# Mutating a helical minibinder against a Paracoccaceae protein

The surface covered by the binder was a patch of β-strands and adjoining loops on a carboxypeptidase regulatory-like domain-containing protein from Paracoccaceae. Much of it was made of small residues (glycine, alanine and threonine), among which lay a tryptophan, a leucine, an arginine and an aspartate. All structures and binding outcomes described here were computed predictions, not measurements.

Target sequence, possibly a single domain of the protein: MSDPFKHHSSGLESPALGALAVTPSDSTDLATAIRAVTLGGGGTLSFVGVDGATYTTGDLPAGTYALRAIRIRATGTTATDITGWV

Starting minibinder, 85 residues: SREAAEVVMYGLMDIYVKYKKKMSESDKKAILKMLRILNRYIEAEEEPSPEEMLADVKEAADEITNPKARADVEAEIALLEAMLQ

In silico complex, binder last:
């Protein structure tokens, strides 16, 4: 019940689970922090965690992965067709 | 069991992305509805009825018209049923 509303962003009051199309970016955070990611095309994934640190995975098969992130970076990401779950 | 719902939720996320360019908006909404039903079951403070959850998931799945997406979704429902025993 925390996080009442001073945000105008659609992500903060989104339904209980929604799909966010991800365009990797080195300069722009995701509209809403994600709780999982699905890769349509496999590859590496570089992301900024909710702790603010940058992480880069090894080569991941296409599939769904539990991770919490505020940004999916363009540099270091070779995975494609990326959906974040909010 | 919450574990069964979580496993199937991840499977449906895979299906959503696999077919999102080939599914109608209605089909995509049906999968999102299934995901929301499963997520609600996982996050509930009071343990909800697994039978009601399964029935609601099946009802949403019936709305899917893309035949390949439907077949993959039906396999996930079968897994859910088996795990809920």
């Amino acid at each position: 019940m925390s996080d009442p509303f001073k945000h105008h962003s659609s992500g903060l009051e989104s339904p209980a689970l929604g799909a966010l199309a991800v365009t990797p970016s080195d300069s722009t955070d995701l509209a809403t922090a994600i709780r999982a990611v699905t890769l349509g095309g496999g590859g590496t994934l570089s992301f900024v965690g909710v702790d603010g640190a940058t992480y880069t995975t090894g080569d991941l098969p296409a599939g769904t992965y539990a991770l919490r992130a505020i940004r999916i970076r363009a540099t270091g990401t070779t995975a494609t067709d990326i959906t974040g779950w909010v | 069991s919450r574990e069964a719902a979580e496993v199937v939720m991840y499977g449906l996320m895979d299906i959503y992305v696999k077919y999102k360019k080939k599914m109608s908006e209605s089909d995509k909404k049906a999968i999102l509805k299934m995901l929301r039903i499963l997520n609600r079951y996982i996050e509930a403070e009071e343990e909800p009825s697994p039978e009601e959850m399964l029935a609601d998931v099946k009802e949403a799945a019936d709305e899917i018209t893309n035949p390949k997406a439907r077949a993959d979704v039906e396999a996930e429902i079968a897994l859910l049923e088996a795990m809920l025993q």

The binder met this surface with two helices. From helix 1, Y10, M13 and D14 gathered around target T64, with M13 also reaching target L17 and W85. Further along, Y16 lay against target A19 and W85, V17 against target T38 and T83, and K20 paired with target D81. From helix 2, L35 touched target L17 and W85, R36 met the target loop at A16 and L17, and N39 and E43 engaged target R35. Each candidate was made from, and compared with, the best design up to that point, called the working design.

## M13L

Replacing binder M13 with leucine sent computed binding sharply down. The methionine had nestled among target L17, T64 and W85, whereas the leucine candidate could not be placed reliably on the target. Leucine is similarly hydrophobic but shorter and branched, which suggested a problem of shape.

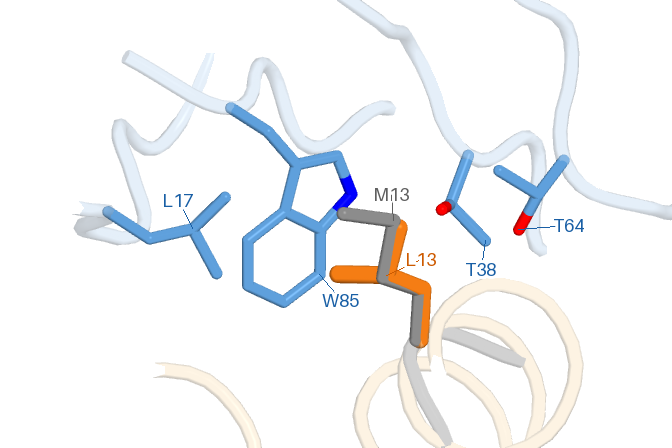
M13L laid onto the earlier design's pose, with the old side chain in gray, the new one in orange, and target L17, T38, T64 and W85 in blue. Only one of the repeated predictions is pictured each time, with dashes for its possible hydrogen bonds; the text goes by what most predictions agree on, which may be fewer bonds.

## D14T

The helix 1 mutation D14T was predicted to boost binding. Aspartate had rested on target G63 and hydrogen-bonded to both the side chain and backbone of target T64. Threonine gave up the G63 contact but kept those bonds, and the binder's own backbone now bonded to T64 at positions 10 and 14. A compact, uncharged side chain may have let the helix settle better against the strand. T14 was carried forward.

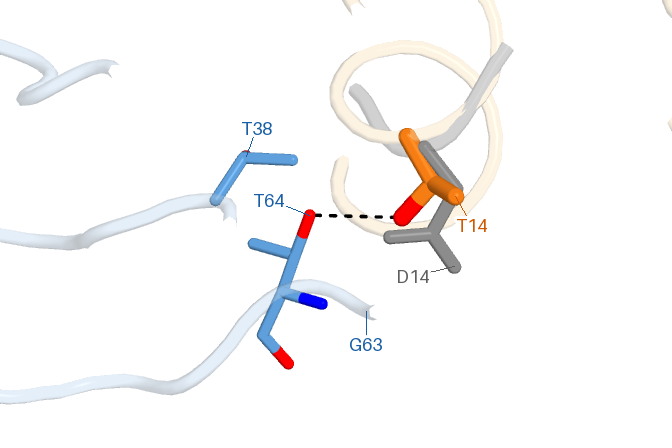
D14T beside target T38, G63 and T64.

## M13L with T14 in place

Made in the new working design, M13L was predicted to bind far more weakly. Methionine's packing against target L17, T64 and W85 again gave way to an uncertain binding mode, so the neighbouring threonine had not made leucine acceptable.

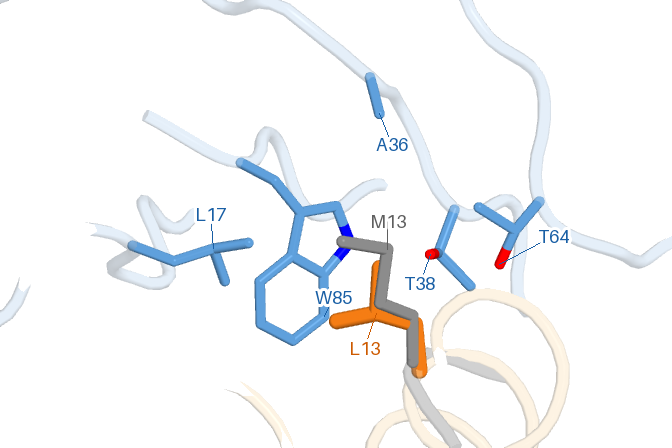
M13L overlaid on the earlier pose, among target L17, A36, T38, T64 and W85.

## L35Q

On helix 2, L35Q was predicted to be strongly deleterious. Binder L35 had lain against target L17 and W85, and with glutamine no dependable complex emerged. A polar amide was probably a poor partner for those nonpolar side chains, since burying it costs hydrogen bonds to water.

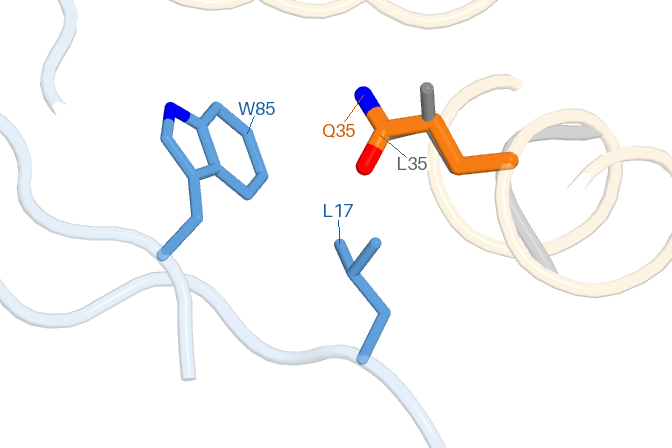
L35Q overlaid on the earlier pose, next to target L17 and W85.

## M13T and T14N

Computed binding went down when M13T and T14N were made together. Binder T13 still touched target W85 and hydrogen-bonded to T64, but no longer reached L17. Binder N14 made contacts like those of the original aspartate, without the bond from its own backbone to target T64. The binder also shifted, and its Y10 lost both the backbone bond to target T64 and the contact with A66. Neither mutation could be blamed alone, and neither was kept.

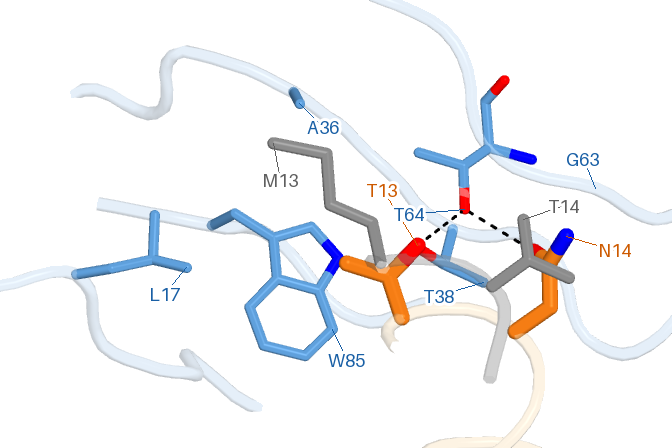
M13T and T14N with target L17, G63, T64 and W85.

## M13A and E43N

Pairing M13A with E43N was predicted to diminish binding greatly, and left no trustworthy structure to inspect. Alanine removed most of the side chain that had met target L17, T64 and W85, while asparagine removed the charge behind the salt bridge to target R35. Either loss could have mattered.

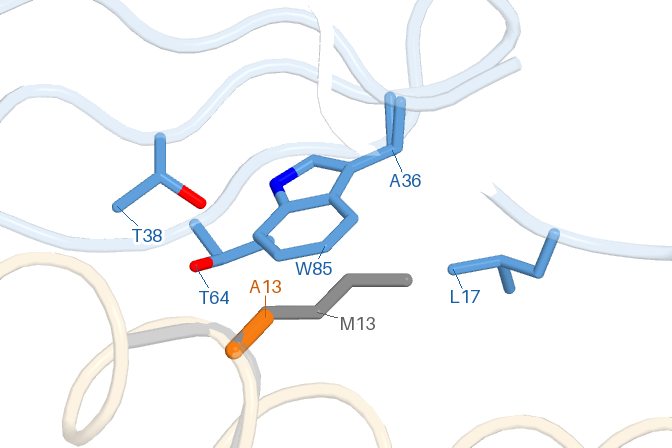
M13A overlaid on the earlier pose, facing target L17, T64 and W85.

## M13W

With tryptophan at binder position 13, computed binding fell steeply. The candidate had no well-defined position on the target. The space that methionine had occupied between target L17, T64 and W85 presumably could not accommodate a large, rigid indole.

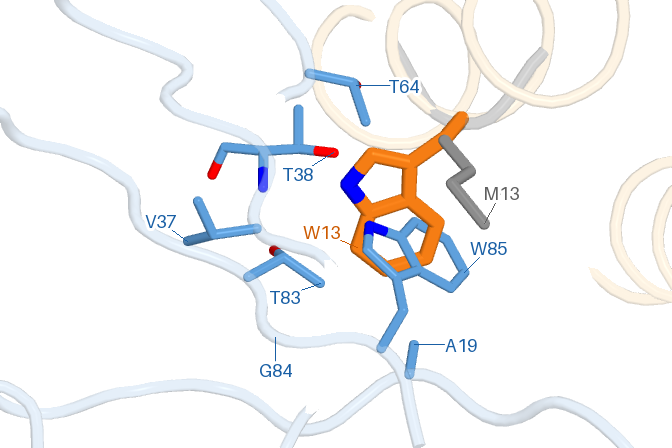
M13W overlaid on the earlier pose, near target A19, T38, T64, T83 and W85.

## Y10L and M13L

The candidate carrying Y10L and M13L was predicted to bind much more weakly. Binder Y10 had covered target T64 and A66, next to the M13 site, but where the leucines would sit remained uncertain. Because M13L alone had already caused a large predicted loss, this said little about position 10.

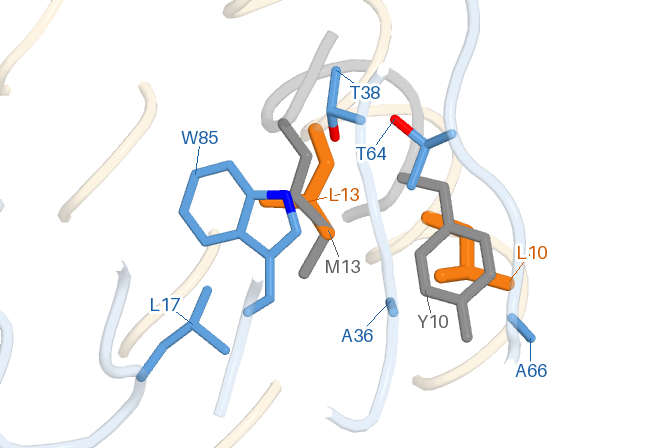
Y10L and M13L with target L17, T64, A66 and W85.

## M13K

Lysine in place of binder M13 was predicted to be highly deleterious, and no reliable bound arrangement was found. Lysine is unbranched and flexible like methionine, but it would probably have had to bury a charge among target L17, T64 and W85, none of which could neutralize it.

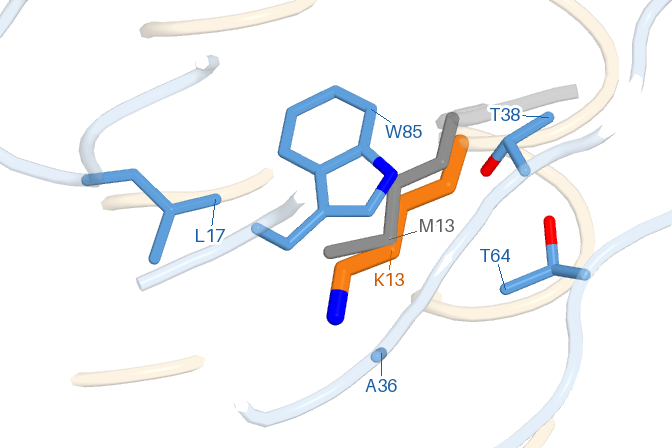
M13K among target L17, A36, T38, T64 and W85.

## M9L and K20R

Together, M9L and K20R were predicted to be neutral. Binder position 9 only grazed target L17, whether as methionine or leucine. Binder R20 preserved the salt bridge to target D81 and added a hydrogen bond to T83, which may have been worth little in competition with water. The working design stayed as it was.

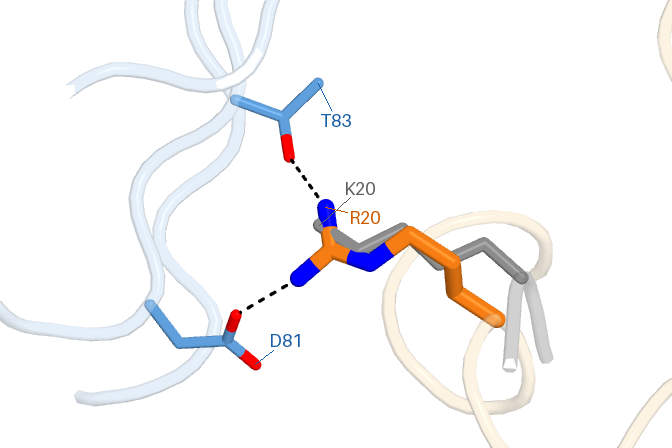
K20R beside target D81 and T83.

## L35F

Computed binding dropped a long way with L35F. The leucine's fit against target L17 and W85 was replaced by no credible docking at all. Phenylalanine kept the position nonpolar, so its greater bulk and flat shape were the likelier difficulty.

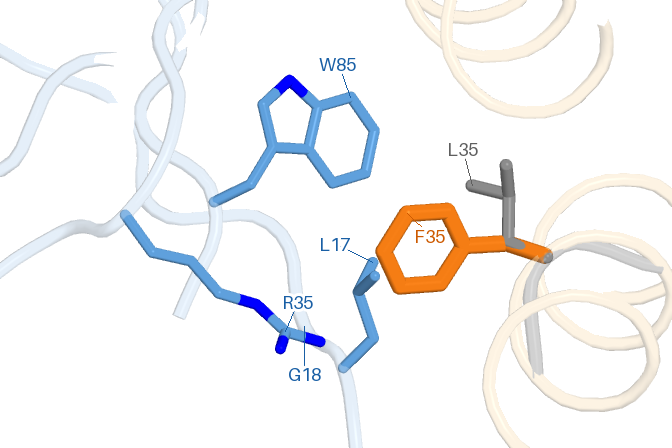
L35F overlaid on the earlier pose, with target L17, G18, R35 and W85.

## L32M

The helix 2 mutation L32M was predicted to boost binding greatly. Leucine had only brushed target W85, whereas methionine packed against it, although binder Y16 lost its contact with target A19. The longer, more flexible side chain apparently closed a gap, and a thioether sits favorably against an aromatic ring. M32 joined T14 in the working design.

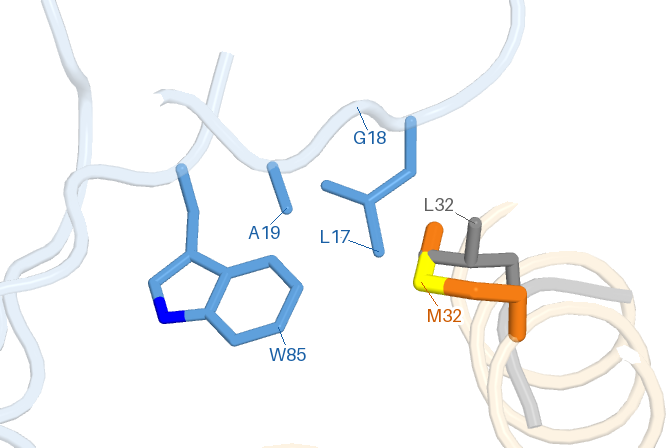
L32M near target L17, G18, A19 and W85.

## M32N

Changing that methionine to asparagine gave a candidate predicted to bind far more weakly. Binder N32 lost target W85 and made only glancing contact with L17. This supported the idea that the position needed a nonpolar side chain long enough to reach the tryptophan.

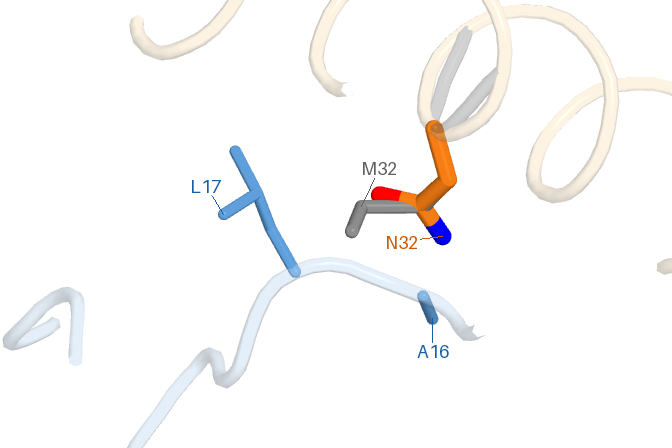
M32N with the old binder laid onto the new pose, beside target A16 and L17.

## E76R

On helix 4, E76R lowered computed binding. Neither the glutamate nor the arginine made lasting contact with the target, so the contacts did not explain the result. E76 was retained.

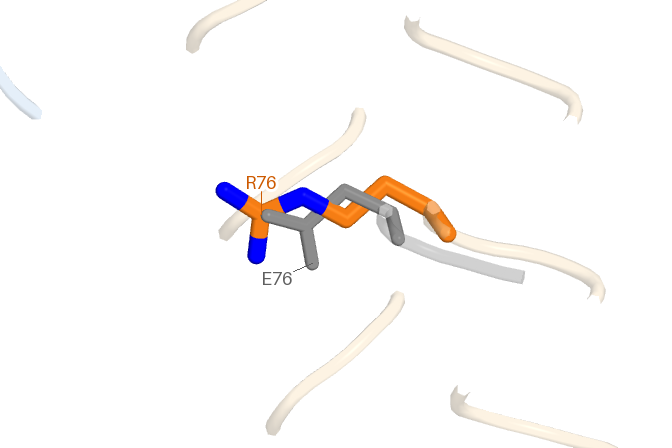
E76R, with no target residue close enough to be drawn.

## M13L with T14 and M32 in place

In the design that now included M32, M13L was predicted to be severely deleterious. Once methionine's contacts with target L17, T64 and W85 were disturbed, the binder again lacked a convincing placement. Better packing on W85 from helix 2 evidently did not compensate.

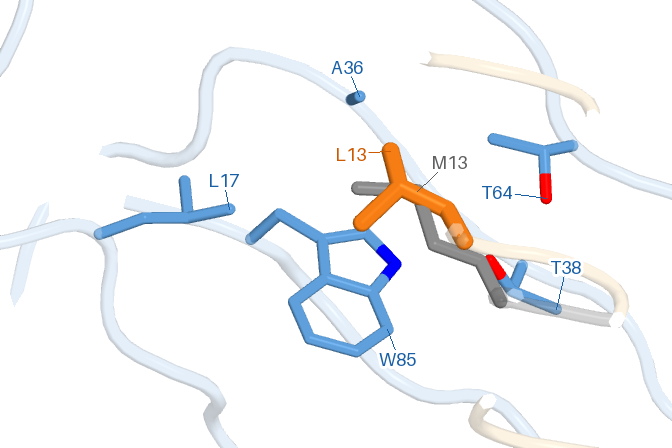
M13L surrounded by target L17, A36, T38, T64 and W85.

## R36L

R36L brought a large fall in computed binding. The binder's arginine had lain along target A16 and hydrogen-bonded to the backbone of L17. Leucine, which is shorter and has no side-chain donor, scarcely reached L17, and so probably left helix 2 without its hold on this loop.

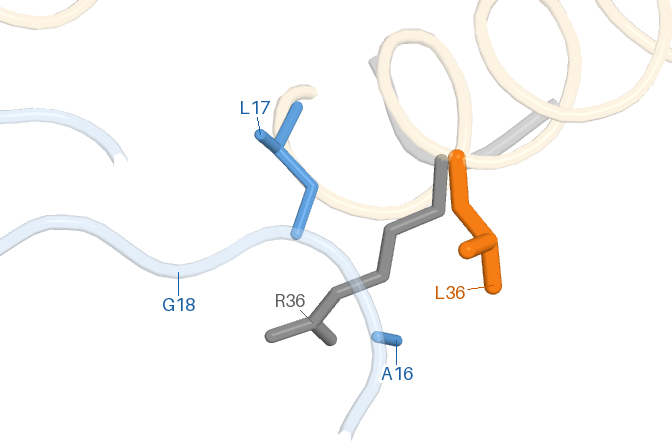
R36L next to target A16, L17 and G18.

## L35W

Tryptophan at binder position 35 was predicted to diminish binding drastically, and the complex could not be modelled with any certainty. Taken with glutamine and phenylalanine, it suggested that the site against target L17 and W85 required both nonpolar character and roughly leucine's size.

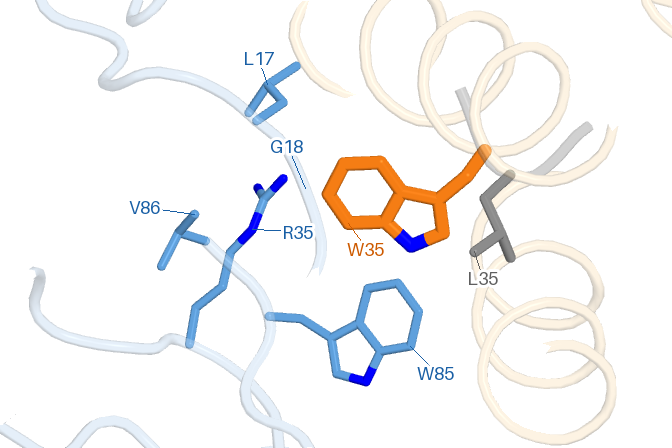
L35W with target L17, G18, R35, W85 and V86.

## Y10F and N39D

Computed binding went up with the combination of Y10F and N39D. Binder F10 kept the backbone hydrogen bond to target T64 and the packing against T64 and A66, and also touched target Y65. Binder position 39, which by then rested on target L17, stayed there while its hydrogen bond to target R35 became a salt bridge. Better ring packing, charge pairing or both could have been responsible, as neither mutation was tried alone. Both were carried forward.

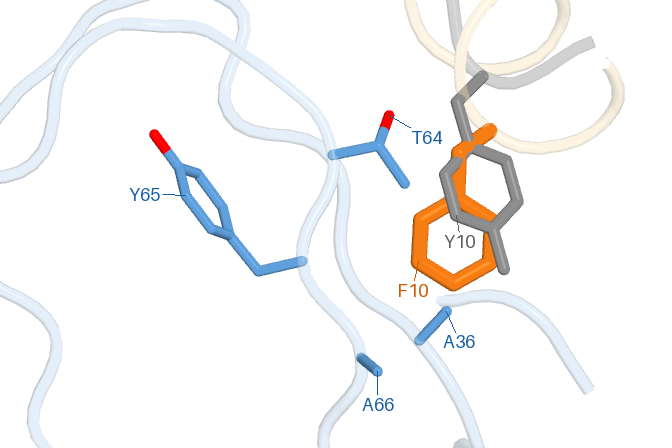
Y10F against target A36, T64, Y65 and A66.

## R36D

The R36D candidate was predicted to bind more weakly. Aspartate only skimmed target A16 and L17, losing arginine's hydrogen bond to the loop backbone, and binder D39 came away from L17. Since a nonpolar and an acidic replacement had both lowered computed binding, arginine's reach and hydrogen-bond donors seemed to be what was missing. R36 was retained.

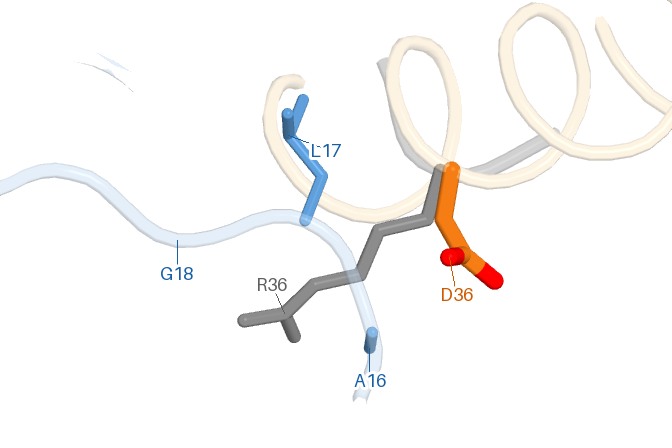
R36D beside target A16, L17 and G18.

## The design with Y10F, D14T, L32M and N39D

The best design overall carried Y10F, D14T, L32M and N39D. It was predicted to bind far more tightly than the starting minibinder, and its interface was modelled with confidence.

Final sequence: SREAAEVVMFGLMTIYVKYKKKMSESDKKAIMKMLRILDRYIEAEEEPSPEEMLADVKEAADEITNPKARADVEAEIALLEAMLQ

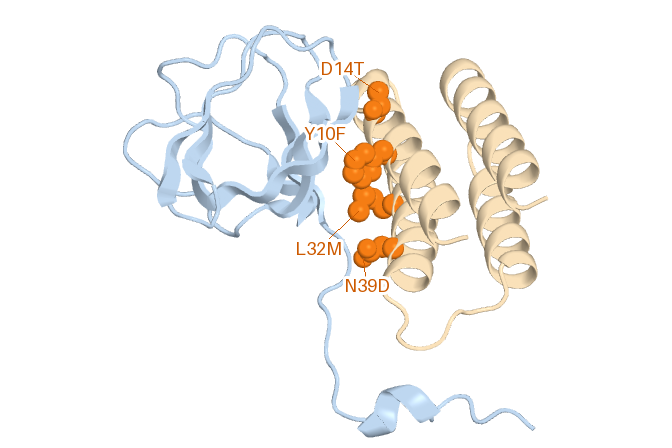
The whole final complex, with the target in pale blue, the binder in pale orange, and the side chains that differ from the start as orange spheres.

## What the target asked of a binder

Above all, the predictions favored closely fitted nonpolar side chains around target L17 and W85. On the binder, that meant methionine at 13, leucine at 35 and methionine at 32, which in the final complex touched target G18 as well as W85. Binder Y16 and V17 extended this packing but were never varied.

Along the target strand containing T64, the predictions favored threonine at binder position 14, with backbone hydrogen bonds from helix 1, and the best design had an aromatic ring at 10. They also favored arginine at binder position 36, reaching the backbone of target L17. Complementary charges completed the modelled interface, with binder D39 and E43 facing target R35 and either lysine or arginine at 20 facing target D81, although F10 and D39 were supported only as a pair.

The predictions argued against branched, bulky, small or charged replacements at binder position 13, polar or aromatic ones at 35, a short polar residue at 32, and shorter side chains without donors at 36. Hydrophobicity alone was a poor guide: exchanging methionine and leucine made large differences to computed binding at both 13 and 32, most likely because length and shape decided how well each met the target.